# Shaping a nanobody against an Enterococcus PRD domain

Our target is a PRD domain-containing protein from Enterococcus faecium. The site is a mostly helical surface with an adjoining loop, mixing hydrophobic and polar side chains.

The target sequence: MTESIGLASREYGFKINLVMHTAGMIERIVLNEPLTAEKEELDETVQDPFYKMLQNVIVPLEERVNLKIPLVESYYILRLIHNQLAKV

The starting nanobody: QVQLVESGGGLVQAGGSLRLSCAASGRGVEILSVGWFRQAPGKERDIVAAIRIRSGITYYADSVKGRFTISRDNAKNTVYLQMNSLKPEDTAVYYCNAVSENYPTGKHGLSWGQGTQVTVSS

This is the structural model for those sequences.
């Protein structure tokens, strides 16, 4: 019972964080205020085992909103996904 | 630093099976995700399957869905790729990689294994 409640809470918090990140991402792109990351971190992003899964979501989104989403956004989304699930 | 060691590759007839292993080790790190990739001669390295270690959430490339299964044994820090119904097109060097978090810094890192050859003869 307690584990089930804790698991549901972690999933809910993860979804909220993902939604908040996406809204911030759109604002950064529109205002031309990009996030930054080290070159090594960006190079590792395209090698992430879940990068392709994320691209399956990002590419349709780019088409829908007619915006290019910089690679650095994928870096932070993947980091959020990894950390959120690992820590909860 | 994380070290990854692949094993289980070899020569197999079409329709056969192999199980690959990716054993992970490293001090002061937590392995967050593991992926299996493959690279055929003259081709780019492509994702095959991935697993998130704590949750068990998986991803599969369309070309292997229903034939390959990725799994984990957290007690052994090992991730497996069960490959069934193998086809000649599956011939490649198979690599695992891992996303890790360094405990003291909280920084993520990505490490690759050296690869294991899988050859599927017709």
């Amino acid at each position: 019972m307690t584990e089930s409640i804790g698991l549901a809470s972690r999933e809910y918090g993860f979804k909220i964080n993902l939604v908040m990140h996406t809204a911030g991402m759109i604002e950064r792109i529109v205002l031309n205020e990009p996030l930054t990351a080290e070159k090594e971190e960006l190079d590792e992003t395209v090698q992430d085992p879940f990068y392709k899964m994320l691209q399956n979501v990002i590419v349709p989104l780019e088409e829908r909103v007619n915006l290019k989403i910089p690679l650095v956004e994928s870096y932070y989304i993947l980091r959020l996904i990894h950390n959120q699930l690992a820590k909860v | 630093q994380v070290q990854l060691v692949e094993s289980g590759g070899g020569l197999v007839q079409a329709g056969g099976s192999l199980r690959l292993s990716c054993a992970a080790s490293g001090r002061g790190v937590e392995i967050l995700s593991v992926g299996w990739f493959r690279q055929a001669p003259g081709k780019e390295r492509d994702i095959v399957a991935a697993i998130r270690i704590r949750s068990g959430i998986t991803y599969y490339a369309d070309s292997v869905k229903g034939r390959f299964t990725i799994s984990r044994d957290n007690a052994k820090n090992t991730v497996y790729l069960q490959m069934n119904s193998l086809k000649p097109e599956d011939t490649a060097v198979y690599y695992c990689n891992a996303v890790s978090e360094n405990y003291p810094t909280g920084k993520h890192g990505l490490s690759w294994g050296q690869g294991t050859q899988v050859t599927v003869s017709s």

Every structure and outcome here is computed, and none has been checked by experiment. Numbering runs sequentially along each chain, without an antibody scheme. Substitutions are always in the binder, and the residues they touch belong to the target. We compare each step with the template, the best design so far.

## 1. Arg52Leu + Tyr59Glu

In CDR2, Arg52 lies against the target's Phe50, Ile81, His82 and Leu85, hydrogen-bonding to the backbone of Ile81 and His82. Tyr59 covers Phe50, Lys52 and Met53.

The predicted hold on the target becomes much tighter, and this is our new template. Leu52 keeps Phe50, Ile81 and Leu85, a greasy patch that plausibly prefers leucine to a charge. Glu59 sits near the like-charged Glu11, while binder Asp46 gains a salt bridge to target Lys52. We cannot divide the credit.

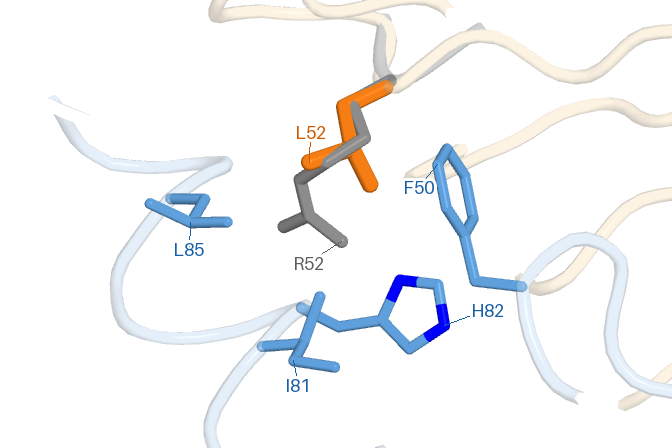
Arg52Leu beside Phe50, Ile81, His82 and Leu85, with the old side chain gray, the new one orange and target residues blue. These views use one predicted model apiece and draw its polar contacts as dashes; the description keeps to bonds found in a majority of the models.

## 2. Leu32Ala + Ile51Leu + Arg54Gly

Leu32, in CDR1, rests on His82. In CDR2, Ile51 grazes Phe50 and Arg54 lies against Ala86 and Lys87.

Together these are a large predicted loss for binding, so the template stays. No reliable pose emerges, perhaps because two contacting side chains are cut away at once.

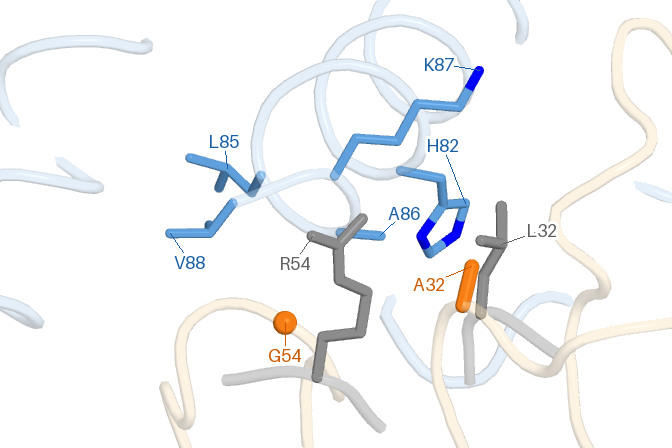
Arg54Gly and Leu32Ala with target His82, Ala86 and Lys87.

## 3. Ser55Ala

Ser55, in CDR2, makes a backbone hydrogen bond to Arg10.

Edited this way, the binder is expected to bind about as strongly, and we keep the template. Ala55 only brushes Leu85 and Ala86, so the serine seems dispensable.

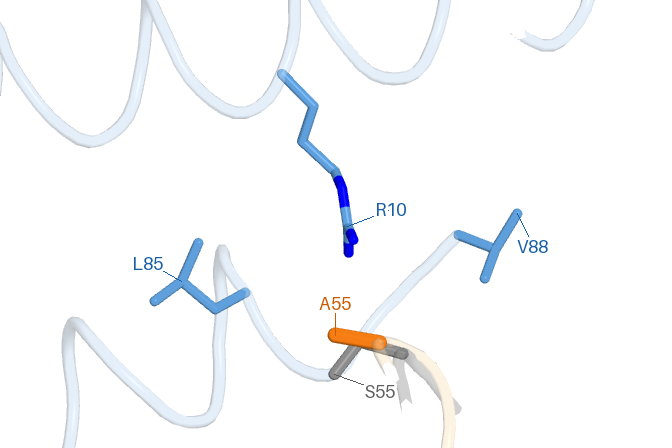
Ser55Ala with target Arg10, Leu85 and Val88.

## 4. Ile51Met + Arg54Lys + Gly106Ala

Ile51 lightly touches Phe50, Arg54 meets Ala86 and Lys87, and Gly106 in CDR3 skims Arg79.

When you put these in, predicted affinity falls sharply, and we discard them. No dependable complex forms. Keeping the charge at 54 does not save this combination, and the contacts identify no culprit.

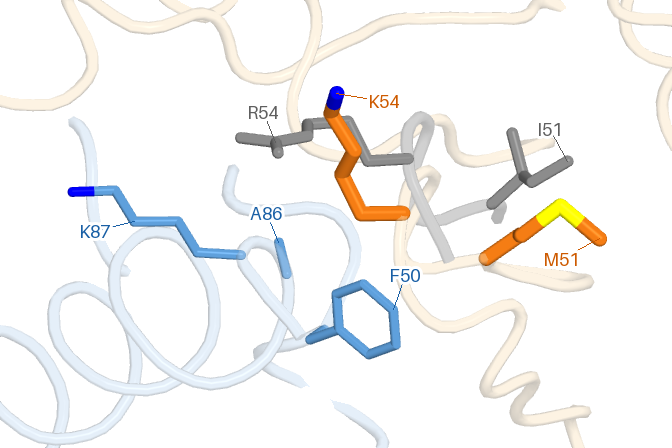
Arg54Lys and Ile51Met with target Phe50, Ala86 and Lys87.

## 5. Gly35His + Val99Asn

Gly35, in CDR1, just reaches Pro49. Val99, in CDR3, sits against Pro49 and His82.

The modelled grip is far looser, with no trustworthy pose, and the template stands. Histidine may crowd Pro49, or asparagine may spoil a nonpolar contact.

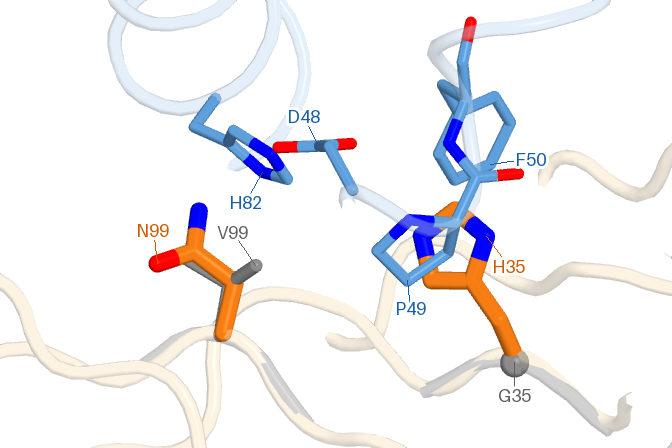
Gly35His and Val99Asn overlaid on the earlier pose, near target Pro49 and His82.

## 6. Ser55Ala + Glu59Tyr + His108Gln

Ser55 bonds to Arg10 through its backbone. Glu59 touches Phe50 and Met53, close to Glu11, and His108 in CDR3 leans on Arg79 and His82.

This set is a predicted gain for binding and becomes the template. Tyr59 covers Phe50, Lys52 and Met53 and hydrogen-bonds to Asn56, while Gln108 bonds to Asn83. The binder gives up its Asp46 salt bridge and Arg54's contact with Ala86. Since Ala55 was neutral alone, the benefit probably comes from position 59, which sheds a charge repulsion, from 108, or from both.

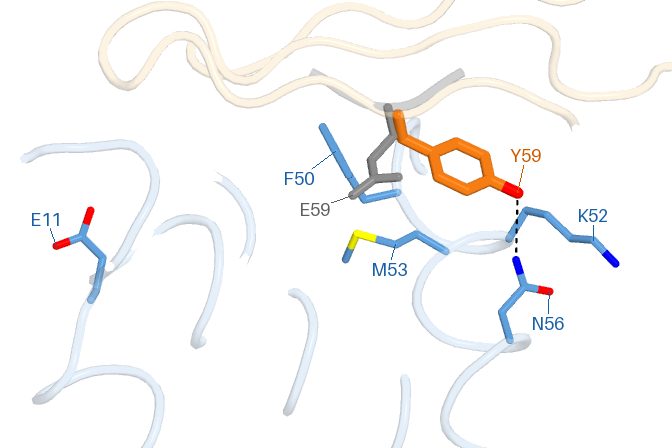
Glu59Tyr among target Glu11, Phe50, Lys52, Met53 and Asn56.

## 7. Tyr59Val

Tyr59 spans Phe50, Lys52 and Met53, with its hydrogen bond to Asn56.

With valine, the design is predicted to bind less strongly, so tyrosine stays. Val59 keeps Phe50 and Met53 but misses Lys52 and Asn56, and binder Ile57 loses Leu85. Tyrosine's reach and hydroxyl appear to matter.

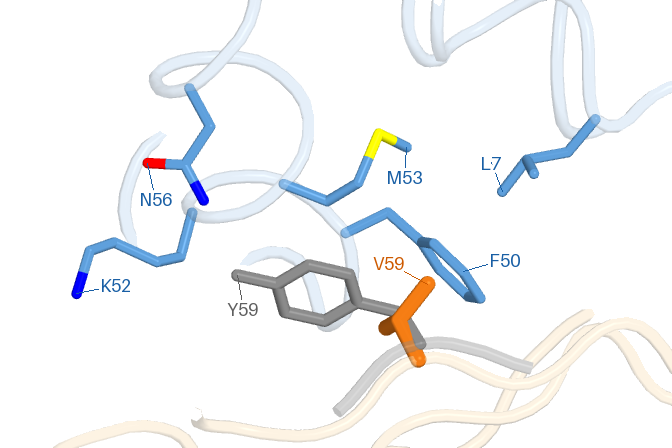
Tyr59Val with target Phe50, Lys52, Met53 and Asn56.

## 8. Ser33Lys + Arg54Gly

Ser33, in CDR1, touches Phe50 and hydrogen-bonds to His82. Arg54 rests on Lys87.

Put these in and computed affinity drops steeply, leaving the template unchanged. Lys33 makes a salt bridge to Asp48 and bonds to His82 and the Leu78 backbone, but leaves Phe50. Gly54 makes only glancing contact, and binder Val99 loses Pro49. The new polar bonds apparently cannot repay the lost packing.

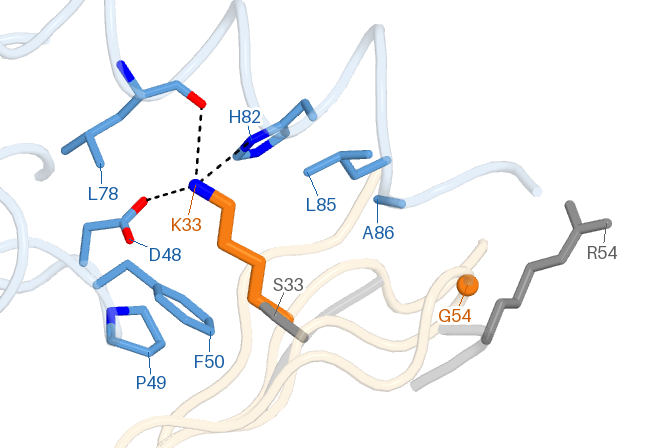
Ser33Lys and Arg54Gly with target Asp48, Phe50, Leu78, His82 and Ala86.

## 9. Ala50Val + Ile57Trp + Leu110Tyr

In CDR2, Ala50 nestles against Pro49 and Phe50, and Ile57 against Leu85. Leu110, in CDR3, meets Glu44 and Gln47.

The predicted hold is much weaker, and we move on without them. The binder finds no convincing placement. All three side chains grow, so crowding is plausible.

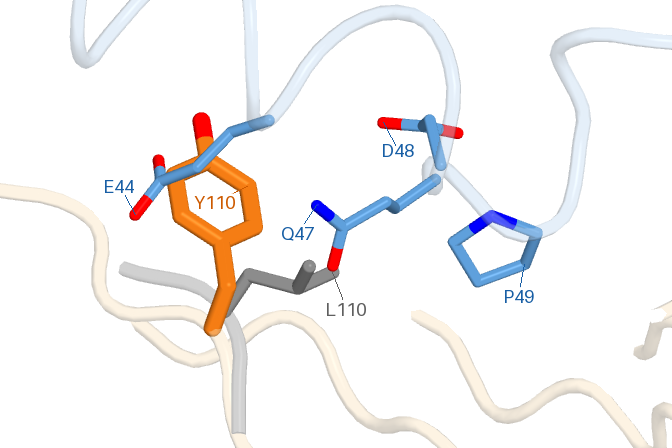
Leu110Tyr overlaid on the earlier pose, near target Glu44 and Gln47.

## 10. Tyr59Val + Asn97Ile

Tyr59 contacts Phe50, Lys52, Met53 and Asn56. Asn97, in CDR3, touches Pro49 and hydrogen-bonds to the Gln47 backbone.

The pair is a heavy predicted loss, without a reliable pose, and is dropped. Valine alone cost less, which suggests that Ile97 adds damage, probably because its side chain cannot hydrogen-bond.

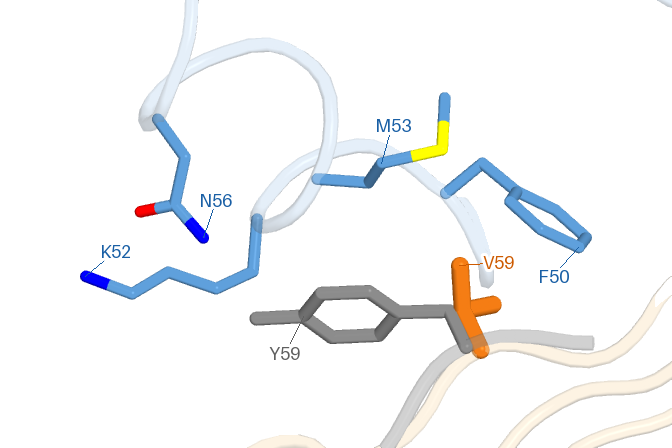
Tyr59Val overlaid on the earlier pose, with target Phe50, Lys52, Met53 and Asn56.

## 11. Ala50Leu + Glu101Gln

Ala50 sits on Pro49 and Phe50, and Glu101 in CDR3 forms a salt bridge with Lys87.

This variant is expected to bind far less strongly, so the template remains. No credible complex appears. Leucine may be too large, and glutamine removes the bridging charge. Either could be responsible.

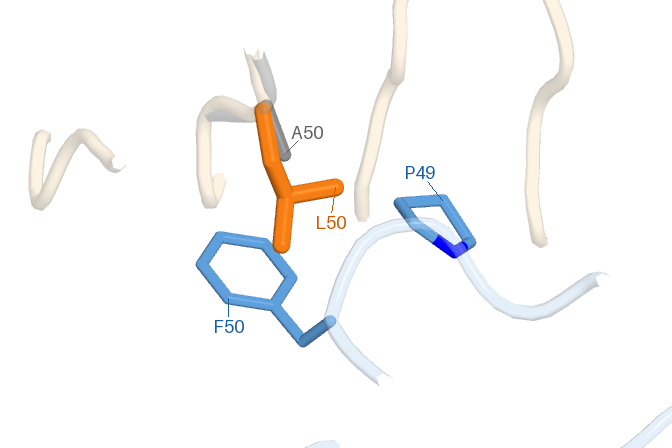
Ala50Leu overlaid on the earlier pose, beside target Pro49 and Phe50.

## 12. Leu32Ala + Leu52Arg + Tyr59His

Leu32 touches His82 and Lys87. Leu52 covers Phe50, Ile81, Leu85 and Ala86, and Tyr59 reaches from Phe50 to Asn56.

With these in, predicted affinity plunges, and we reject them. The pose becomes uncertain, likely because three packing residues turn smaller or more polar together.

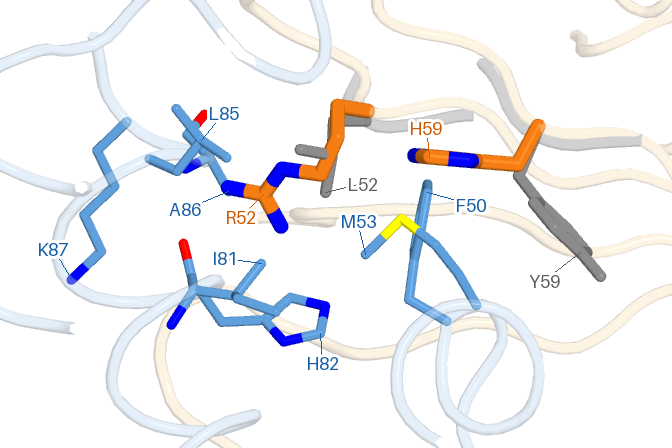
Leu52Arg and Tyr59His overlaid on the earlier pose, with target Phe50, Met53, Ile81 and Leu85.

## 13. Val99Arg + Leu110Arg

Val99 contacts Pro49 and His82, while Leu110 lies along Glu44 and Gln47.

The computed grip loosens greatly, and the template is retained. There is no dependable pose. Despite the target's acidic residues nearby, two long, charged side chains may fit poorly where compact hydrophobic ones sat.

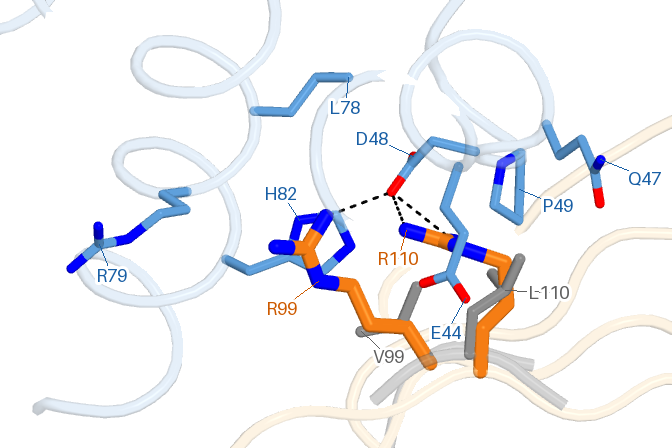
Leu110Arg and Val99Arg with target Glu44, Gln47, Asp48, Pro49 and His82.

## 14. Leu32Trp

Leu32 rests against His82 and Lys87.

Tryptophan is a predicted loss for binding, so leucine stays. Trp32 keeps both partners and adds Ala86, which binder Arg54 also regains, while Gln108 switches its hydrogen bond from Asn83 to Arg79. The larger ring may shift the fit, but the contacts do not clearly explain the loss.

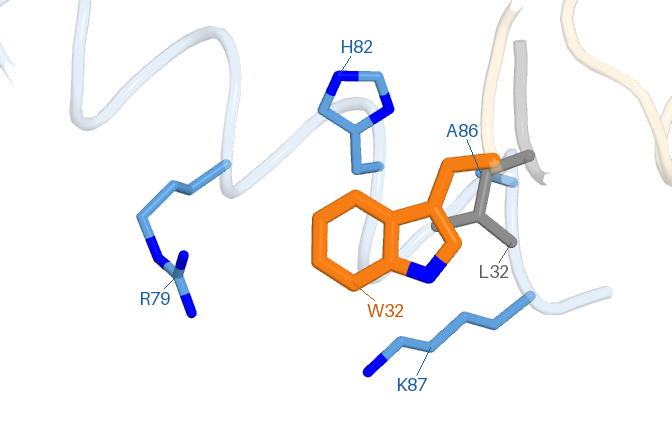
Leu32Trp with target Arg79, His82, Ala86 and Lys87.

## 15. Ala50Trp

Ala50 presents its methyl group to Pro49 and Phe50.

The edited binder is predicted to bind much less strongly, and we keep alanine. As with valine and leucine here, no reliable pose results. This time the substitution stands alone, supporting the idea that space is tight.

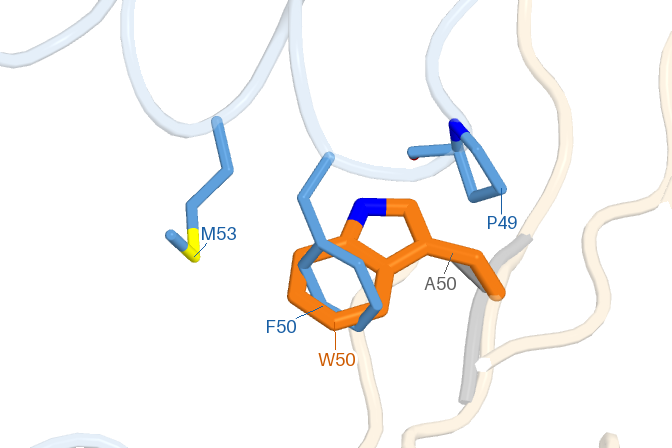
Ala50Trp overlaid on the earlier pose, with target Pro49, Phe50 and Met53.

## 16. Ile53Pro

Ile53, in CDR2, has no lasting contact with the target.

When you put proline here, predicted affinity rises, giving us a new template. Pro53 makes no steady contact either, though binder Ser33 gains Pro49 as Val99 loses it. Proline may stiffen the loop in a useful shape, but the contacts alone do not explain the gain.

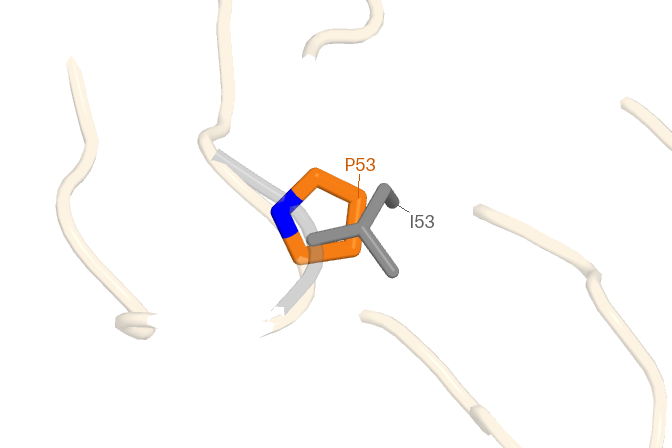
Ile53Pro, with no target residue close enough to be drawn.

## 17. Gly35Arg

Gly35 lies at the very edge of contact with Pro49.

The predicted hold is far looser, and glycine stays. As in the histidine variant, no convincing pose forms, suggesting there is little room for a large side chain.

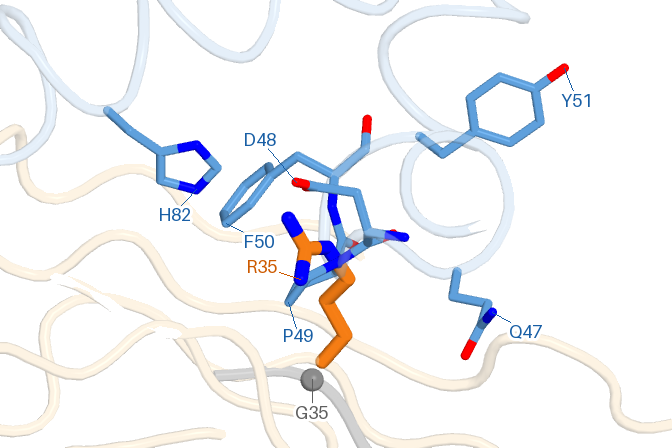
Gly35Arg overlaid on the earlier pose, near target Gln47, Asp48, Pro49 and Phe50.

## What this target wants

The best design comes from step 16 and carries Arg52Leu + Ile53Pro + Ser55Ala + His108Gln. Its interface is modelled with confidence, and it is predicted to bind far better than the start.

Its sequence: QVQLVESGGGLVQAGGSLRLSCAASGRGVEILSVGWFRQAPGKERDIVAAILPRAGITYYADSVKGRFTISRDNAKNTVYLQMNSLKPEDTAVYYCNAVSENYPTGKQGLSWGQGTQVTVSS

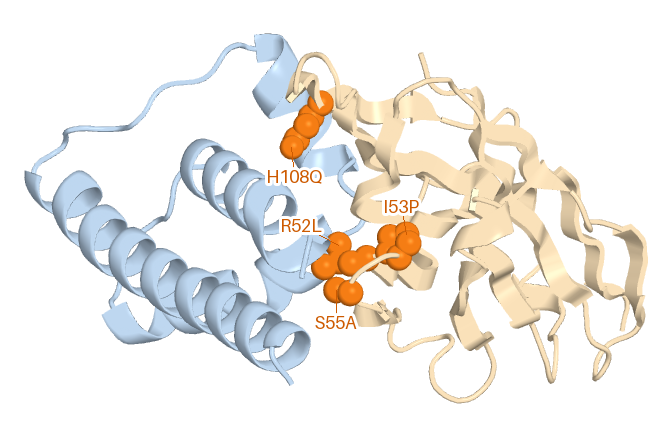
The final complex, with the target pale blue, the binder pale orange and side chains that differ from the start as orange spheres.

The predictions favor a close fit around the target's Pro49 and Phe50, made by the binder's small Ser33, Gly35 and Ala50, with framework Ile47 alongside. They favor hydrophobic cover for Phe50, Ile81 and Leu85 from binder Leu52 and Ile57, and tyrosine at 59 to reach Met53, Lys52 and Asn56. Leu32 and Val99 pack on target His82, and proline at 53 seems to help indirectly.

Around that core, the favored design pairs Asn97, Leu110 and Trp112 with target Gln47, Gln108 with Asn83, and Arg54 and Glu101 with Lys87, though none of these is tested alone.

The predictions argue against bulk at binder positions 32, 35 and 50, against shortening Tyr59, and, more tentatively, against trading packing for new charges.